Scientist: The target is the Fe-S cluster assembly protein HesB.

Target sequence: MMQQLKSKIFLRDEAKAWLNRHNGGSEVIRVVPSYAPVGHQCYELYTAYDQTGENLGRVLFDSDGYWIYDGDDLNVIEQEQVAKFIINYVEVL

Starting binder: SARRIFRFFLSFFSGYLEENPELYEQAEAEFRSFEKAEAKGRGDLAWFNLDLMQIGRQNGISDEELREFRRAQRADEERAARRARQ

Predicted structure:
């Protein structure tokens, strides 16, 4: 239900996601919560294959749970994988 | 720029605008608000884009059409960037 998504913070801390890339490979990426206006959410994306990682862009969520990808490194299929990971994330206590 | 994004939005959704004047009013208000923030050094074009898309959705534009808009916008931005390098 969209109203439930509006009130939920998806990730409180950095998480790692498996991303199937268009070239046929897969990689682990870091999904890092970042500053956003009240009621919105922002997650910066980094590669996880070196100490610093390269920025892959960011996913921005509005108060209704709608999202866009801001960046140049992910295609639509990859963006959807990341957004789905974020939306469905279950914190381990 | 925000003005380019706003003009592209109006052009892409011109059919909706003819039937829904509130869409134009809300989108223009958001653009004017963003111009003020930009003048203060606080403009973030990605958030402006998301806010315009939210306004479109609230006025009946489907998620599929908004995704098509985003794809077309990205292509337009790439074309403009290529011309700026020439």
């Amino acid at each position: 239900m969209m109203q439930q998504l509006k009130s939920k913070i998806f990730l409180r801390d950095e998480a790692k996601a498996w991303l199937n890339r268009h070239n046929g490979g897969s990689e682990v990426i870091r999904v890092v919560p970042s500053y956003a206006p009240v009621g919105h959410q922002c997650y910066e994306l980094y590669t996880a294959y070196d100490q610093t990682g390269e920025n892959l862009g960011r996913v921005l969520f509005d108060s209704d749970g709608y999202w866009i990808y801001d960046g140049d490194d992910l295609n639509v299929i990859e963006q959807e994988q990341v957004a789905k990971f974020i939306i469905n994330y279950v914190e381990v206590l | 720029s925000a003005r380019r994004i706003f003009r592209f939005f109006l052009s892409f959704f011109s059919g909706y605008l003819e039937e829904n004047p509130e869409l134009y009013e809300q989108a223009e208000a958001e653009f004017r608000s963003f111009e003020k923030a930009e003048a203060k050094g606080r403009g973030d074009l990605a958030w402006f884009n998301l806010d315009l898309m939210q306004i479109g959705r609230q006025n009946g534009i489907s998620d599929e059409e908004l995704r098509e808009f985003r794809r077309a916008q990205r292509a337009d931005e790439e074309r403009a960037a290529r011309r700026a390098r020439q």

The structures here are modeled, so every effect on binding is a prediction, not a measurement.

What does L66F, in the binder's fourth helix, do?

Colleague: It is predicted to be deleterious. The leucine has no steady contact with the target, and with phenylalanine the complex becomes uncertain. No lost contact explains this, though the larger ring may be hard to accommodate.

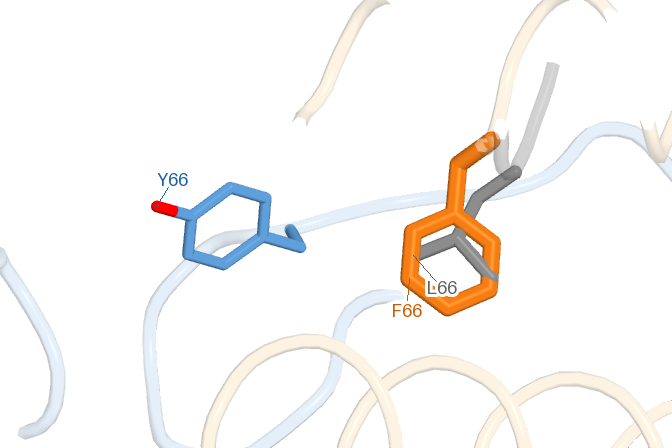
Binder replacement L66F near target Y66, with the old side chain gray, the new one orange and target residues blue. Dashes in these pictures mark polar contacts in a single prediction; some don't hold up in repeat predictions, and the text doesn't count them.

Scientist: What about R57K, in the binder's third helix?

Colleague: Predicted binding is greatly reduced. The arginine forms a salt bridge with target D62 and rests against target Y66, while the lysine candidate has no reliable placement. Lysine keeps the charge, so arginine's reach and flat guanidinium group probably matter too.

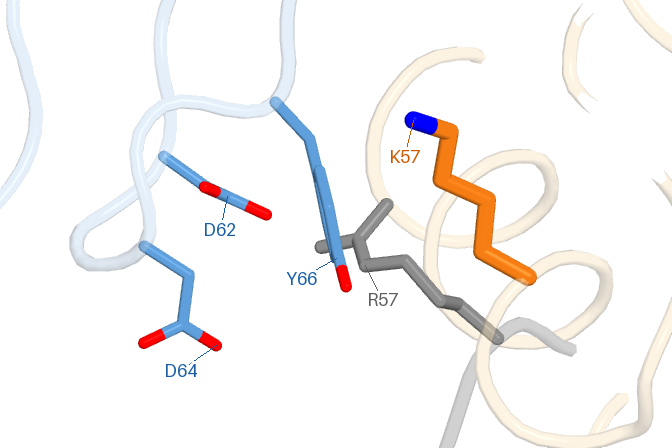
Binder R57K with target D62, D64 and Y66.

Scientist: And R57Q at the same position?

Colleague: The calculation disfavors it, though less severely than lysine. Glutamine cannot form the salt bridge to target D62, and the binding mode is again uncertain. The contacts don't explain why it fares better than lysine.

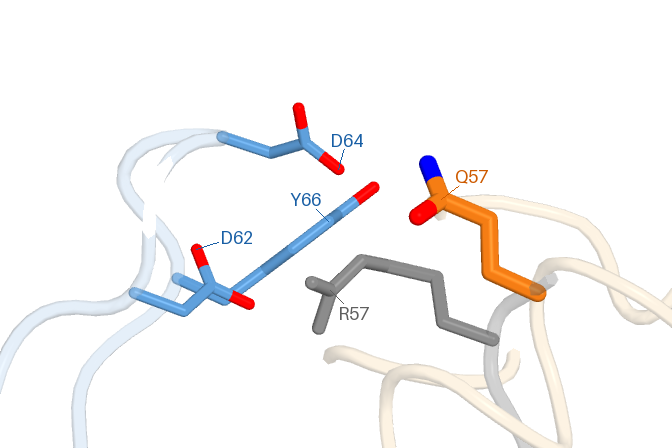
Binder R57Q beside target D62, D64 and Y66.

Scientist: How does D44S, in a binder loop, fare?

Colleague: It is expected to hurt badly. The aspartate pairs with target R58, and with serine the binder finds no dependable position. A short, neutral side chain presumably cannot substitute for that charge pair.

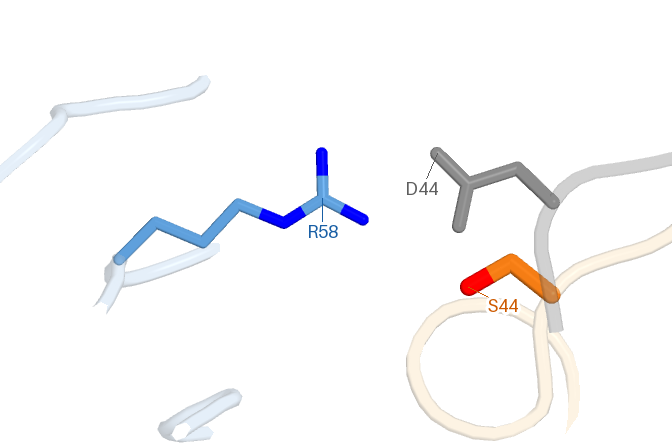
Binder D44S with target R58.

Scientist: What happens with R67V, in the binder's fourth helix?

Colleague: It is predicted to diminish binding sharply, leaving the complex poorly defined. This arginine has no steady target contact in the starting design, so the contacts offer no explanation. Valine's poor fit in helices might contribute.

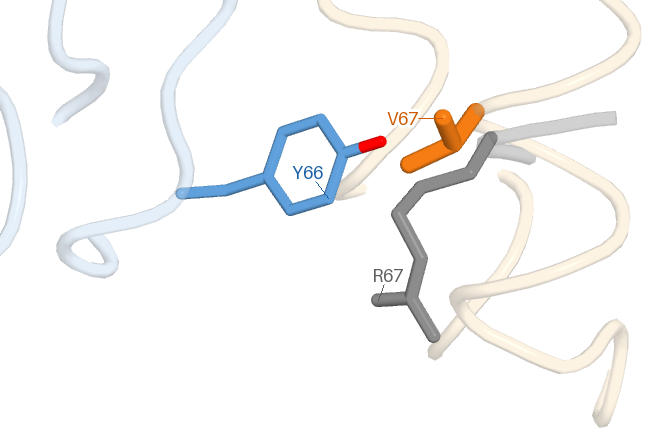
Binder R67V, laid onto the earlier design's pose, near target Y66.

Scientist: Suppose the binder takes R57E.

Colleague: That is strongly disfavored by the calculation, and no clear arrangement emerges. Glutamate would put a negative charge where arginine pairs with target D62, inviting repulsion. Together, the replacements here suggest a need for arginine's shape as well as its charge.

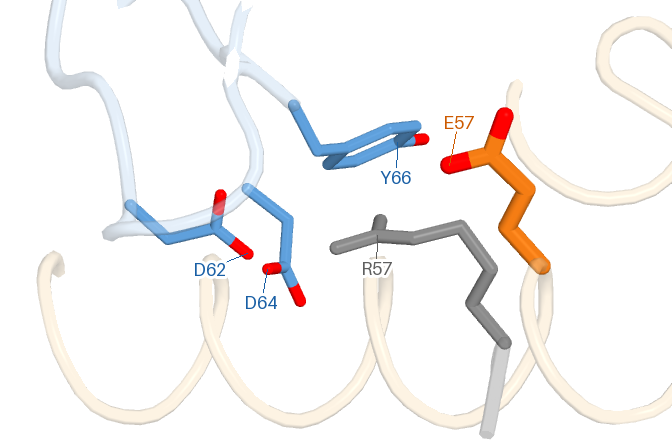
Binder R57E with target D62, D64 and Y66.

Scientist: What about L50H, in the binder's third helix?

Colleague: It is predicted to be highly deleterious. The leucine nestles against target L60, F61, D62, W67 and I68, a largely hydrophobic patch. The histidine candidate cannot be placed reliably, plausibly because a polar ring is costly to bury there.

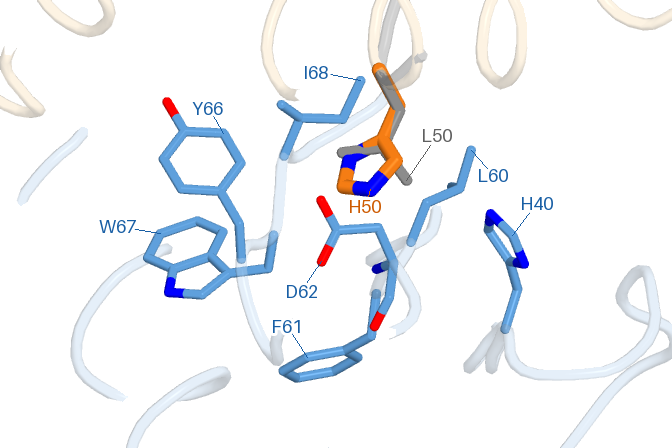
Binder L50H, laid onto the earlier design's pose, with target L60, F61, D62, W67 and I68.

Scientist: And R70Y, in the binder's fourth helix?

Colleague: Predicted binding is greatly improved. The arginine only hydrogen-bonds to the backbone of target Y69. Tyrosine keeps a bond to that backbone and also lies against target I68 and Y69, so its ring probably adds useful nonpolar contact.

Elsewhere, binder D63 now touches target Y66, and binder R67 leans on target W67 and hydrogen-bonds to its backbone, while binder L50 loses touch with that tryptophan. R70Y is carried forward in the best design so far.

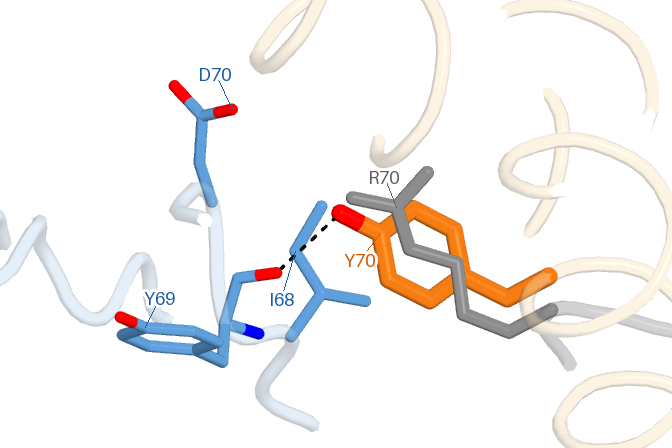
Binder R70Y with target I68, Y69 and D70.

Scientist: On that background, what does Q54R do in the binder's third helix?

Colleague: It is predicted to be neutral. The glutamine hydrogen-bonds to target S63 and D64, whereas arginine only grazes target D62. Those bonds may be dispensable, or a positive charge near this acidic stretch may compensate. Glutamine stays.

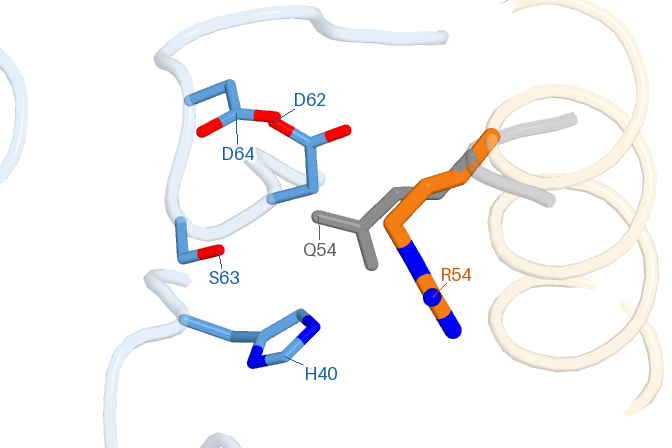
Binder Q54R with target H40, D62, S63 and D64.

Scientist: How about W47F, in the same binder helix?

Colleague: The calculation heavily disfavors it. Tryptophan spreads across target A36, P37, H40, C42 and L60, and with phenylalanine the docking becomes uncertain. The smaller ring probably cannot cover that broad surface.

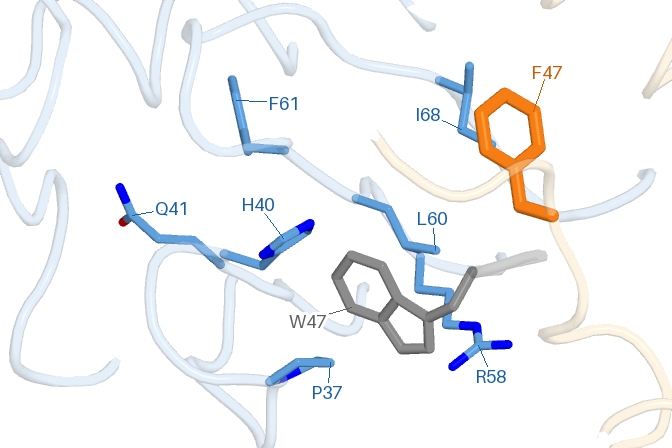
Binder W47F, laid onto the earlier design's pose, with target P37, H40 and L60.

Scientist: What does R67S do to the binder?

Colleague: Predicted binding falls steeply. In the best design so far, the arginine rests on target W67 and hydrogen-bonds to its backbone. Serine makes no lasting contact, apparently being too short to reach.

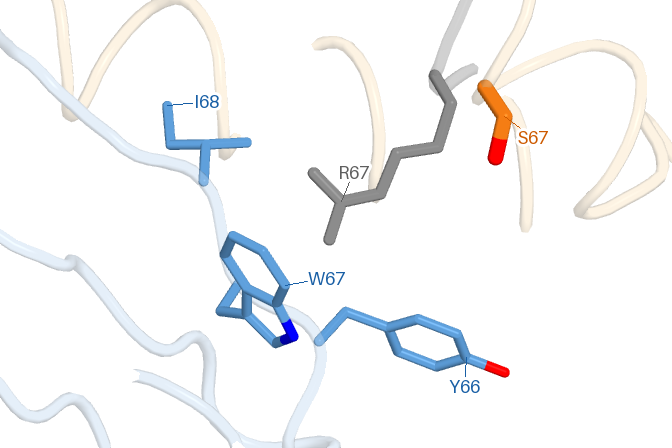
Binder R67S with target Y66, W67 and I68.

Scientist: And R67M?

Colleague: It too is expected to hurt considerably, with no well-defined complex. Methionine is long and suits helices, but lacks arginine's charge and hydrogen-bond donors for engaging target W67. Length or helix preference alone therefore seems insufficient to explain this position.

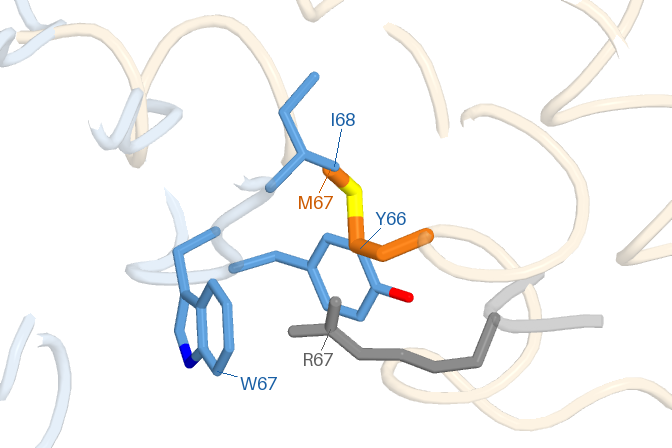
Binder R67M, laid onto the earlier design's pose, with target Y66, W67 and I68.

Scientist: What about L50V, in the binder's third helix?

Colleague: It is predicted to diminish binding substantially. Leucine now sits against target L60, F61, D62 and I68, and the valine candidate has no trustworthy placement. Valine is nonpolar but shorter and branched near the backbone. Taken with histidine, this suggests that both shape and hydrophobicity count.

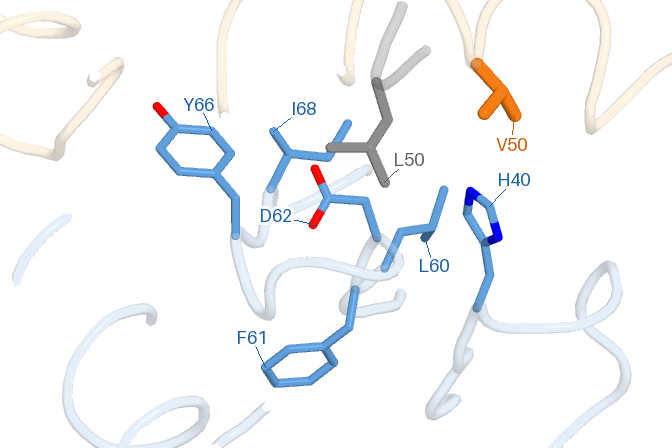
Binder L50V, laid onto the earlier design's pose, with target L60, F61, D62 and I68.

Scientist: How does D63F, in the binder's fourth helix, compare?

Colleague: Predicted binding is essentially unchanged. Phenylalanine touches target Y66, as aspartate does. Meanwhile binder R67 gains a salt bridge with target E80 and loses its hydrogen bond to the backbone of target W67, changes that may cancel. Aspartate is retained.

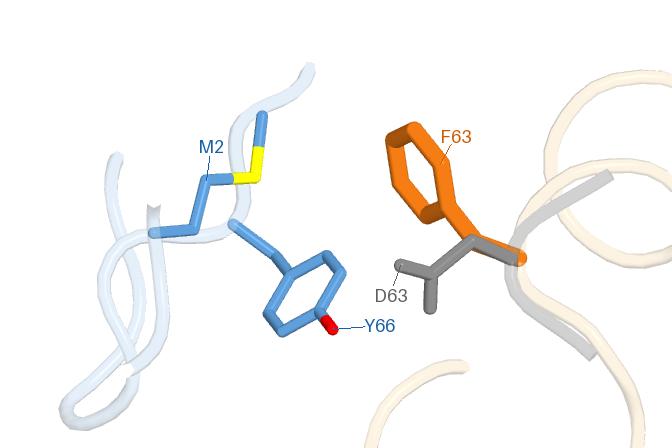
Binder D63F with target M2 and Y66.

Scientist: And L66A, in the same binder helix?

Colleague: It is predicted to be beneficial. The leucine has no steady target contact, while alanine lightly brushes target Y66, and binder D63 gains a backbone hydrogen bond to that tyrosine. A small side chain may let the helix settle closer, which would also fit the result for phenylalanine here. L66A joins R70Y in the best design so far.

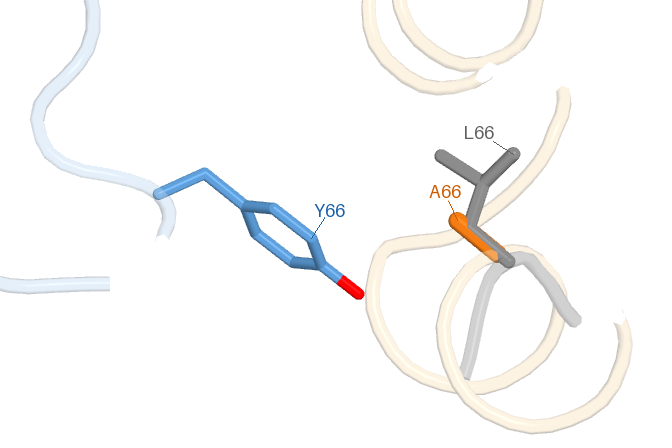
Binder L66A beside target Y66.

Scientist: What does A46G do, in the binder's third helix?

Colleague: Predicted binding is much reduced. Alanine's methyl group sits against target D70, and with glycine the binder's position is unresolved. Glycine removes that group and tends to loosen helices, and either effect could be responsible.

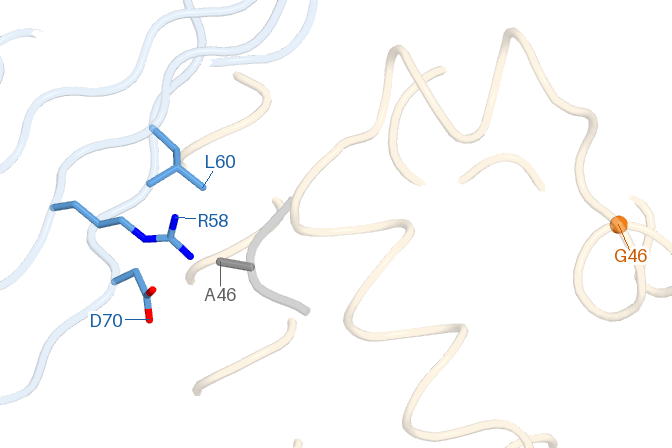
Binder A46G, laid onto the earlier design's pose, with target R58, L60 and D70.

Scientist: What if the binder carries R67W?

Colleague: That is predicted to be very deleterious. The arginine now lies against target Y66 and W67, with backbone hydrogen bonds involving both. Tryptophan gives no reliable complex. Since branched, small, long nonpolar and aromatic replacements all lose ground, arginine's combination of reach and polar tip seems important.

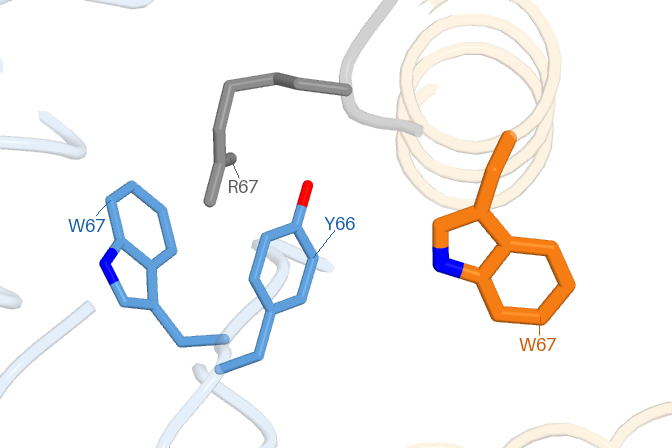
Binder R67W, laid onto the earlier design's pose, with target Y66 and W67.

Scientist: How about E78R, farther along the binder's fourth helix?

Colleague: The calculation strongly disfavors it, and the binding mode becomes unclear. The glutamate has no steady target contact, so the contacts don't account for this. Reversing its charge might disturb an already arginine-rich helix.

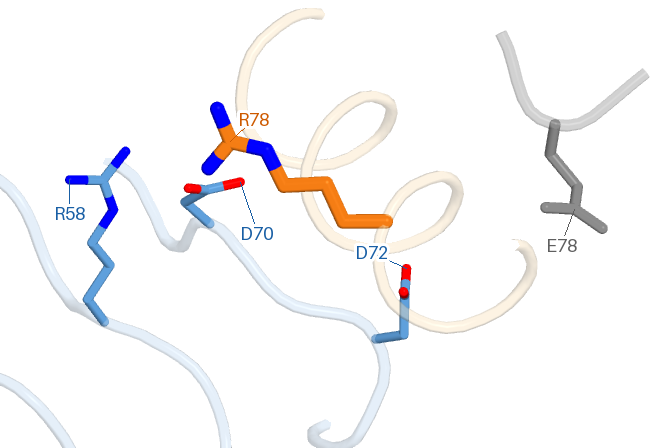
Binder E78R, laid onto the earlier design's pose, with target R58, D70 and D72.

Scientist: And D63H in the binder?

Colleague: It is expected to hurt a great deal. The aspartate touches target Y66 and shares a backbone hydrogen bond with it, while the histidine candidate has no settled position. Phenylalanine is tolerated here before L66A, so neither bulk nor lost charge is a sufficient explanation. The fit may be tighter after L66A, but that is uncertain.

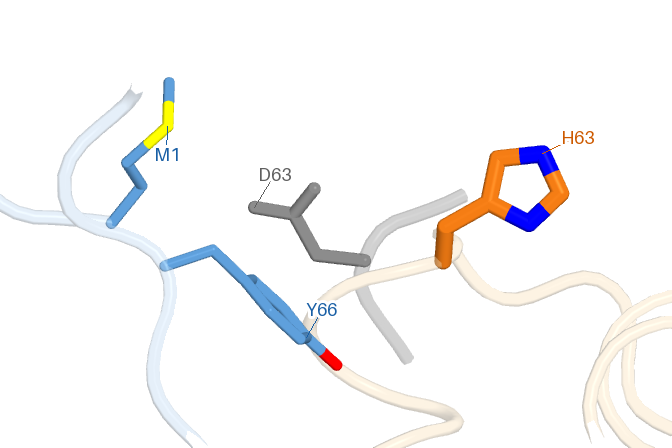
Binder D63H, laid onto the earlier design's pose, with target M1 and Y66.

Scientist: Which design comes out best overall?

Colleague: The one with R70Y and L66A. Its predicted binding is greatly improved over the start, and its interface is modeled with confidence.

Final binder: SARRIFRFFLSFFSGYLEENPELYEQAEAEFRSFEKAEAKGRGDLAWFNLDLMQIGRQNGISDEEAREFYRAQRADEERAARRARQ

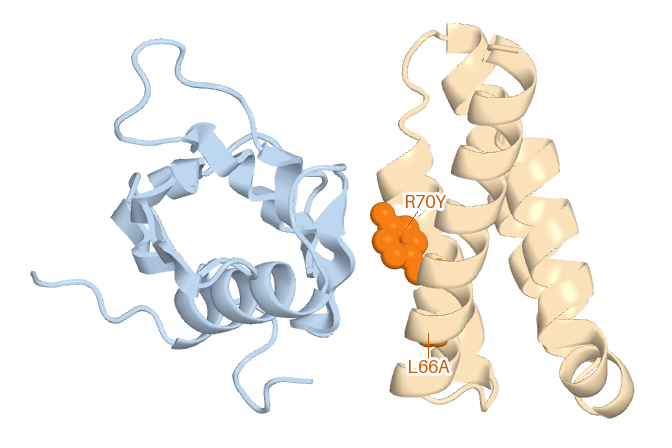
The whole final complex, with the target pale blue, the binder pale orange and side chains that differ from the start as orange spheres.

Scientist: So what does this target want from a binder?

Colleague: The predictions favor a hydrophobic center on the binder's third helix. Binder W47 supplies a broad ring over target A36, P37, H40, C42 and L60, and binder L50 fits against target L60, F61, D62 and I68. Beside them, binder A46 meets target D70, and binder M53, which no candidate varies, touches target Y66 and I68.

Around that center, they favor matched charges: binder D44 for target R58, and arginine specifically at binder position 57 for target D62, D64 and Y66. Binder Q54 hydrogen-bonds to target S63 and D64, but arginine is tolerated in its place.

On the fourth helix, they favor tyrosine at binder position 70 against target I68 and Y69, a small residue at 66, and arginine at 67 along target Y66 and W67. Binder D63 also touches target Y66. Binder R71 rests on target V76, and binder R74 engages target G71 and D72, though neither arginine is varied.

The predictions argue against shrinking binder W47 or L50, putting a polar ring at 50, or giving up D44, R57 or R67. They also disfavor glycine at binder position 46, histidine at 63, a bulky ring at 66 and arginine at 78, so even a position without steady target contact may not be free to change.